# Shaping a minibinder for a GWxTD domain protein

A phenylalanine on a loop of the target, a GWxTD domain-containing protein from Chlorobiales, meets both helices of a 66-residue minibinder.

Target: MAIIDFQAERLANMRFLLKLRVQAGKENYETSKDFENAWIDIPFALYDITLAIRLMEYILQPEALNEMQSGSVEEQRRKFLEYWKKRDPTPETEYNELMAEYYRRVDYAFFNFYTARDFGWRTDRGKTYILYGEPSSITREFPINRPTQEIWTYNEIKKRFIFADRNNNGNYERIAEETLP

Starting binder: MDIEKYKELLSAVTEKSKAYFNYRKEIREAGLQNSDDPKLIKKKKDLREAYIASLKELLDFLKENS

That residue, F119, shares the site with the target's aromatic F44, Y47, F110 and Y114 and charged D41, D48 and R54. Nothing here is measured in a lab: the structures are computed, and so is each effect. Each trial edits the baseline, the best design so far, and only improvements carry forward. Swaps always refer to binder positions.

## Trial 1: L to I at position 59

Would you keep this swap or drop it?

Prediction: Keep it; modelled binding improves. On the second helix, leucine rests against target F44, while isoleucine also reaches D48 and L51. Branching nearer the backbone may suit this surface better. I59 joins the baseline.

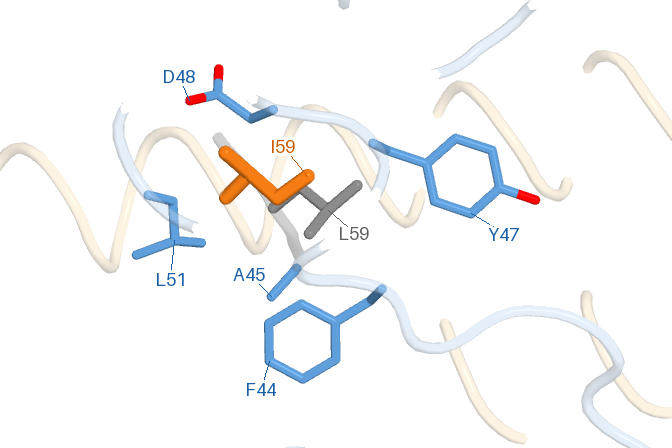
L to I at position 59, with the old side chain gray, the new one orange, and target residues including F44, D48 and L51 blue. These views use one predicted model apiece and draw its polar contacts as dashes; the discussion ignores those that don't recur across predictions.

## Trial 2: M to S at position 1, Y to Q at 51, K to N at 63

Do these swaps help or hurt?

Prediction: They hurt. S1 gives up methionine's packing against target R117, D118 and F119, and position 51 remains marginal. N63 hydrogen-bonds to target D48 but lacks the charge for lysine's salt bridge. The binder also shifts, and either loss could contribute.

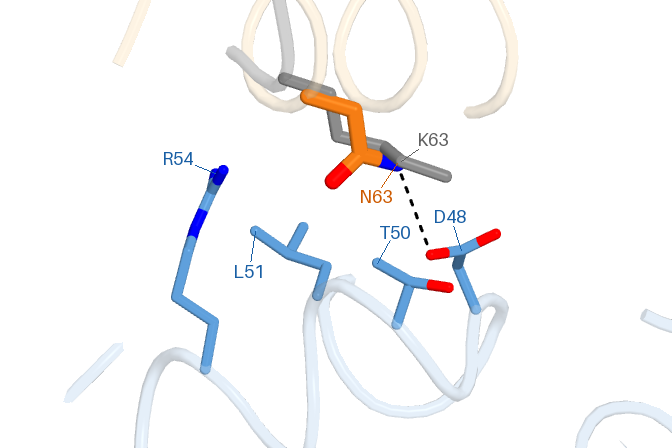
K to N at position 63, beside target D48, T50, L51 and R54.

## Trial 3: R to F at position 24, R to K at 28

Does this pair compromise binding relative to the baseline?

Prediction: No, it roughly matches it. On the first helix, position 24 loses a salt bridge to target D41, and position 28 a faint contact with target F35. Neither seems essential.

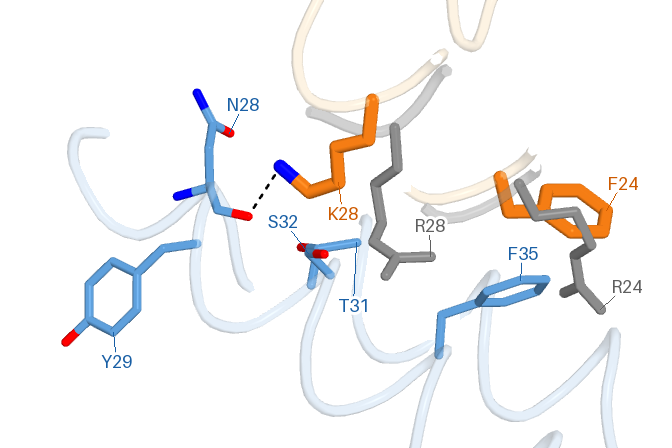
R to F at position 24 and R to K at 28 near target Y29 and F35, with the old binder overlaid on the new pose.

## Trial 4: F to H at position 21, F to L at 61, S to A at 66

Would you keep this variant or drop it?

Prediction: Drop it; expected binding suffers. H21 retains target I40 but loses W39 and D41, L61 lets go of target F119, and A66 lacks serine's hydrogen bond to target R54. The binder moves too. Reduced aromatic packing is a plausible cause, though no swap is isolated.

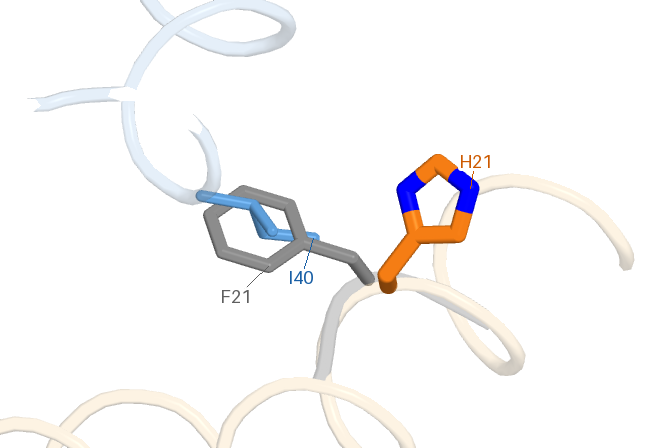
F to H at position 21 beside target I40, with the old binder overlaid on the new pose.

## Trial 5: K to I at position 7, I to L at 59

Does this pair help or hurt?

Prediction: It hurts badly. In the baseline, K7 lies against target Y114, and I59 against F44, D48 and L51. The variant cannot be placed reliably, so its contacts are unknown. Because the starting binder docks with L59, suspicion falls on position 7 or the combination.

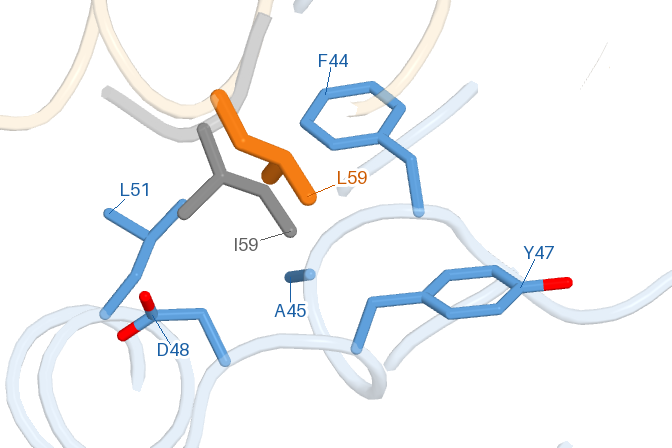
I to L at position 59, near target F44, D48 and L51.

## Trial 6: L to I at position 62, S to Q at 66

Do these swaps compromise binding?

Prediction: No, they are a computed improvement. Near the end of the second helix, I62 keeps target F44, F110 and F119 and adds L51. Terminal Q66 preserves the hydrogen bond to target R54 and also packs against it. A snugger fit may explain the gain, even as binder R24 loses its salt bridge. Both swaps enter the baseline.

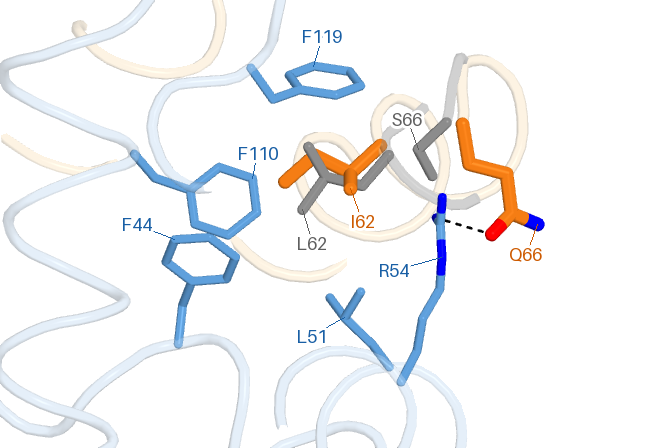
L to I at position 62 and S to Q at 66, with target F44, L51, R54, F110 and F119.

## Trial 7: I to Y at position 59, I to G at 62, N to L at 65

Is this a variant to keep or drop?

Prediction: Drop it; modelled binding suffers severely. The original residues cover a patch including target F44, L51 and F119, but the variant has no trustworthy placement. Glycine removes a side chain and can loosen a helix, while tyrosine may crowd its neighbours.

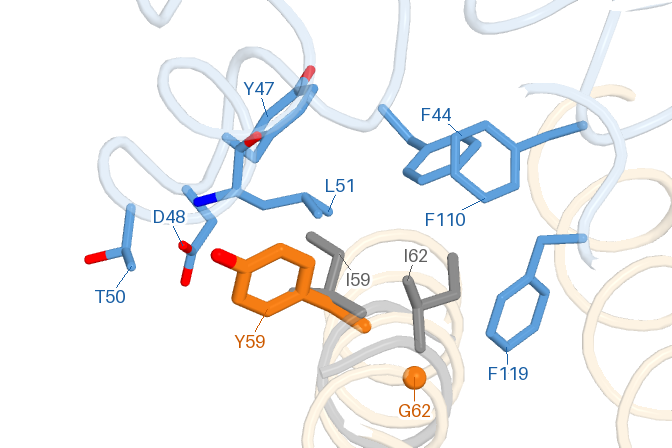
I to Y at position 59 and I to G at 62, overlaid on the earlier pose beside target F44, L51 and F119.

## Trial 8: Y to L at position 20, F to Y at 21, K to H at 63

Do these swaps help or hurt?

Prediction: Neither. L20 gains contact with target I40, which position 21 still touches. H63 trades the salt bridge with target D48 for a hydrogen bond and reaches T50 and L51, while binder I62 loses L51. The gains and losses may cancel.

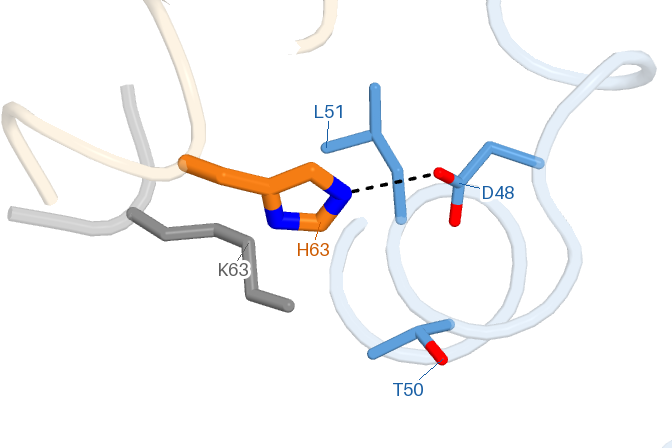
K to H at position 63, beside target D48, T50 and L51.

## Trial 9: Y to F at position 6, L to V at 55

Does this pair compromise binding?

Prediction: No, it is about level with the baseline. Without a hydroxyl, F6 loses the hydrogen bond to the target's F110 backbone, but its ring still meets Y114 and F119. V55 touches target F44 as well as Y47. Either the bond matters little or new packing compensates.

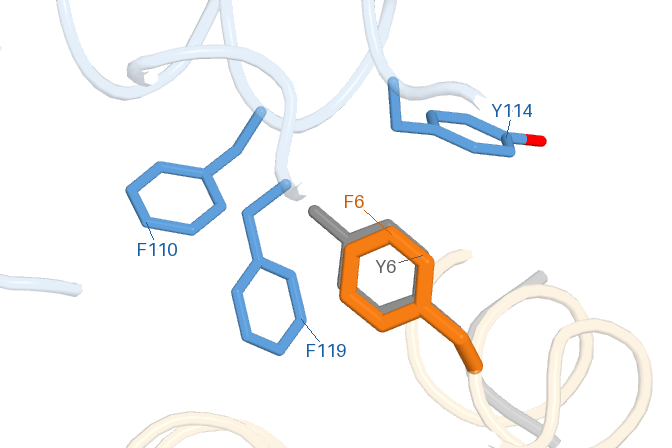
Y to F at position 6, among target F110, Y114 and F119.

## Trial 10: F to L at position 21, I to R at 59

Would you keep these swaps or drop them?

Prediction: Drop them; computed binding suffers. L21 still touches target I40. R59 keeps target F44 and L51 and exchanges D48 for Y47, while binder I62 loses L51. A charge may sit poorly on this oily patch, although losing the ring at 21 could also matter.

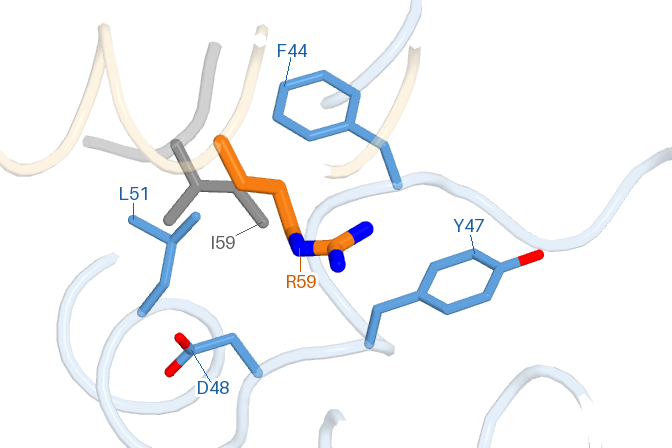
I to R at position 59, with target F44, Y47, D48 and L51.

## Trial 11: I to A at position 62

Does this swap help or hurt?

Prediction: It hurts greatly. Isoleucine nestles among target F44, L51, F110 and F119, whereas alanine only grazes L51, F110 and F119. Its methyl group probably leaves this hydrophobic pocket underfilled.

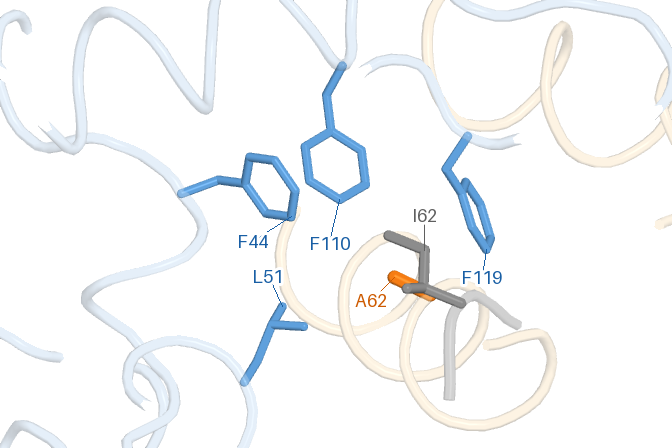
I to A at position 62, among target F44, L51, F110 and F119.

## Trial 12: Y to L at position 6, S to Y at 17

Does this pair compromise binding?

Prediction: Yes, a large loss is expected. L6 still meets target Y114 and F119 but loses the bond to F110's backbone, and Y17 newly leans on target D41. Trial 9 tolerates losing that bond, so the missing ring at 6 or the added ring at 17 is a likelier cause.

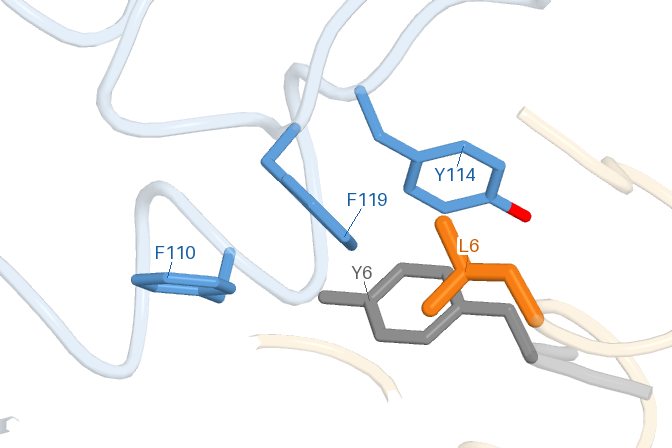
Y to L at position 6, beside target F110, Y114 and F119.

## Trial 13: Y to H at position 20, K to V at 25

Would you keep this variant or drop it?

Prediction: Either way; modelled binding hardly shifts. Neither first-helix position holds a steady target contact before or after, which probably explains the tolerance. The baseline stands.

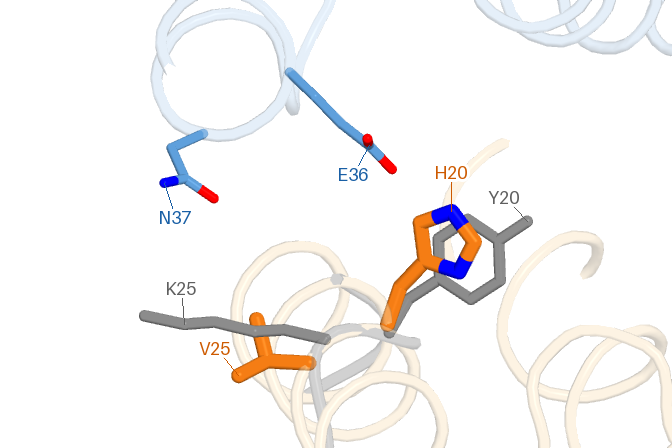
Y to H at position 20 and K to V at 25, with target E36 and N37.

## Trial 14: I to V at position 3

Does this swap help or hurt?

Prediction: Neither. Valine touches target Y114 and A116 just as isoleucine does, so the extra carbon appears dispensable.

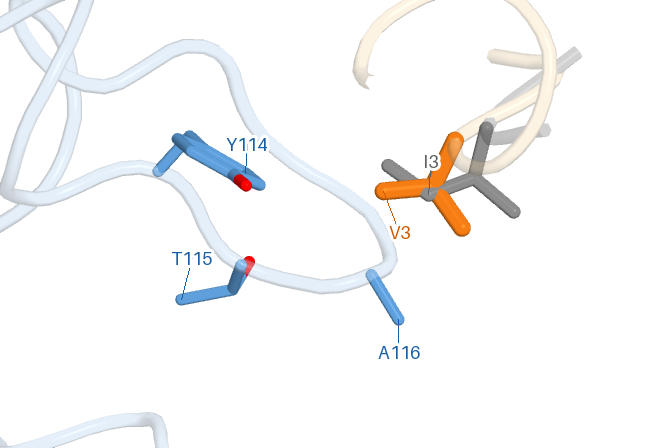
I to V at position 3, near target Y114, T115 and A116.

## Trial 15: Y to F at position 51, I to L at 62, Q to S at 66

Do these swaps compromise binding?

Prediction: Yes, expected binding falls sharply. L62 loses target L51, S66 loses target R54, and binder I59 slips off target F44. F51 gains packing on target W39, apparently without compensating. Undoing trial 6 probably contributes, but position 51 may share the blame.

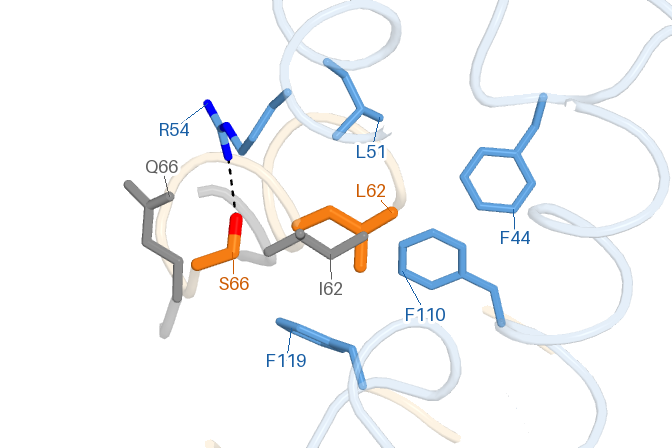
I to L at position 62 and Q to S at 66, with target F44, L51, R54 and F119.

## Trial 16: S to R at position 17, R to H at 48, L to I at 55

Would you keep these swaps or drop them?

Prediction: Keep them; computed binding improves. Where serine has no steady contact, the long, positive R17 forms salt bridges with target D41 and D107. I55 adds target F44 to Y47, and position 48 stays out of contact. Charge pairing and packing may both help. All three swaps enter the baseline.

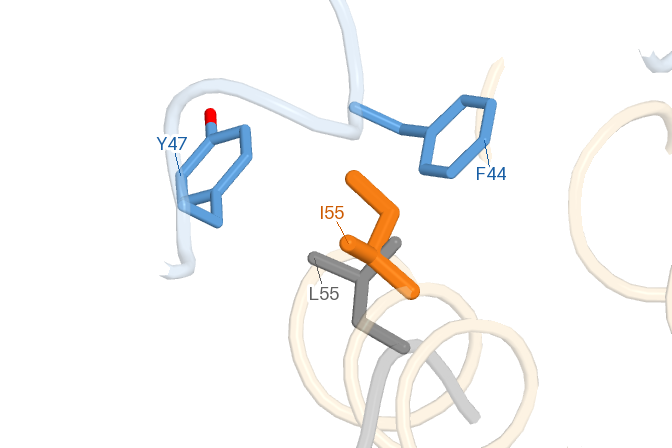
L to I at position 55, beside target F44 and Y47.

## The resulting design

The best design combines trials 1, 6 and 16, carrying R17, H48, I55, I59, I62 and Q66. It is predicted to bind far better than the start, with a confidently modelled interface.

Final binder: MDIEKYKELLSAVTEKRKAYFNYRKEIREAGLQNSDDPKLIKKKKDLHEAYIASIKELIDFIKENQ

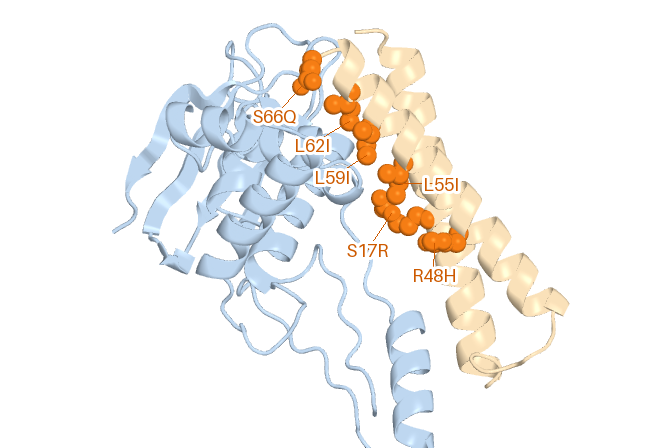
The final complex, with the target pale blue, the binder pale orange, and side chains changed from the start as orange spheres.

## What does this target want from a binder?

The predictions favor branched hydrophobic side chains along the second helix, with isoleucines at 55, 59 and 62 covering target F44, Y47, L51, F110 and F119. Single swaps support 59 and 62 most directly.

Evidence from grouped swaps is less certain. It favors aromatic rings at binder positions 6, 21 and 61, arginine at 17 facing target D41 and D107, and lysine or histidine at 63 beside target D48. Q66 has a doubtful role, since its contact with target R54 does not persist in the final model. Binder positions 3, 20, 24, 25 and 28 tolerate the swaps tried.

The predictions argue most clearly against a tiny side chain at 62. More tentatively, they discourage arginine or tyrosine at 59, tyrosine at 17, and replacing the binder's M1 or K7.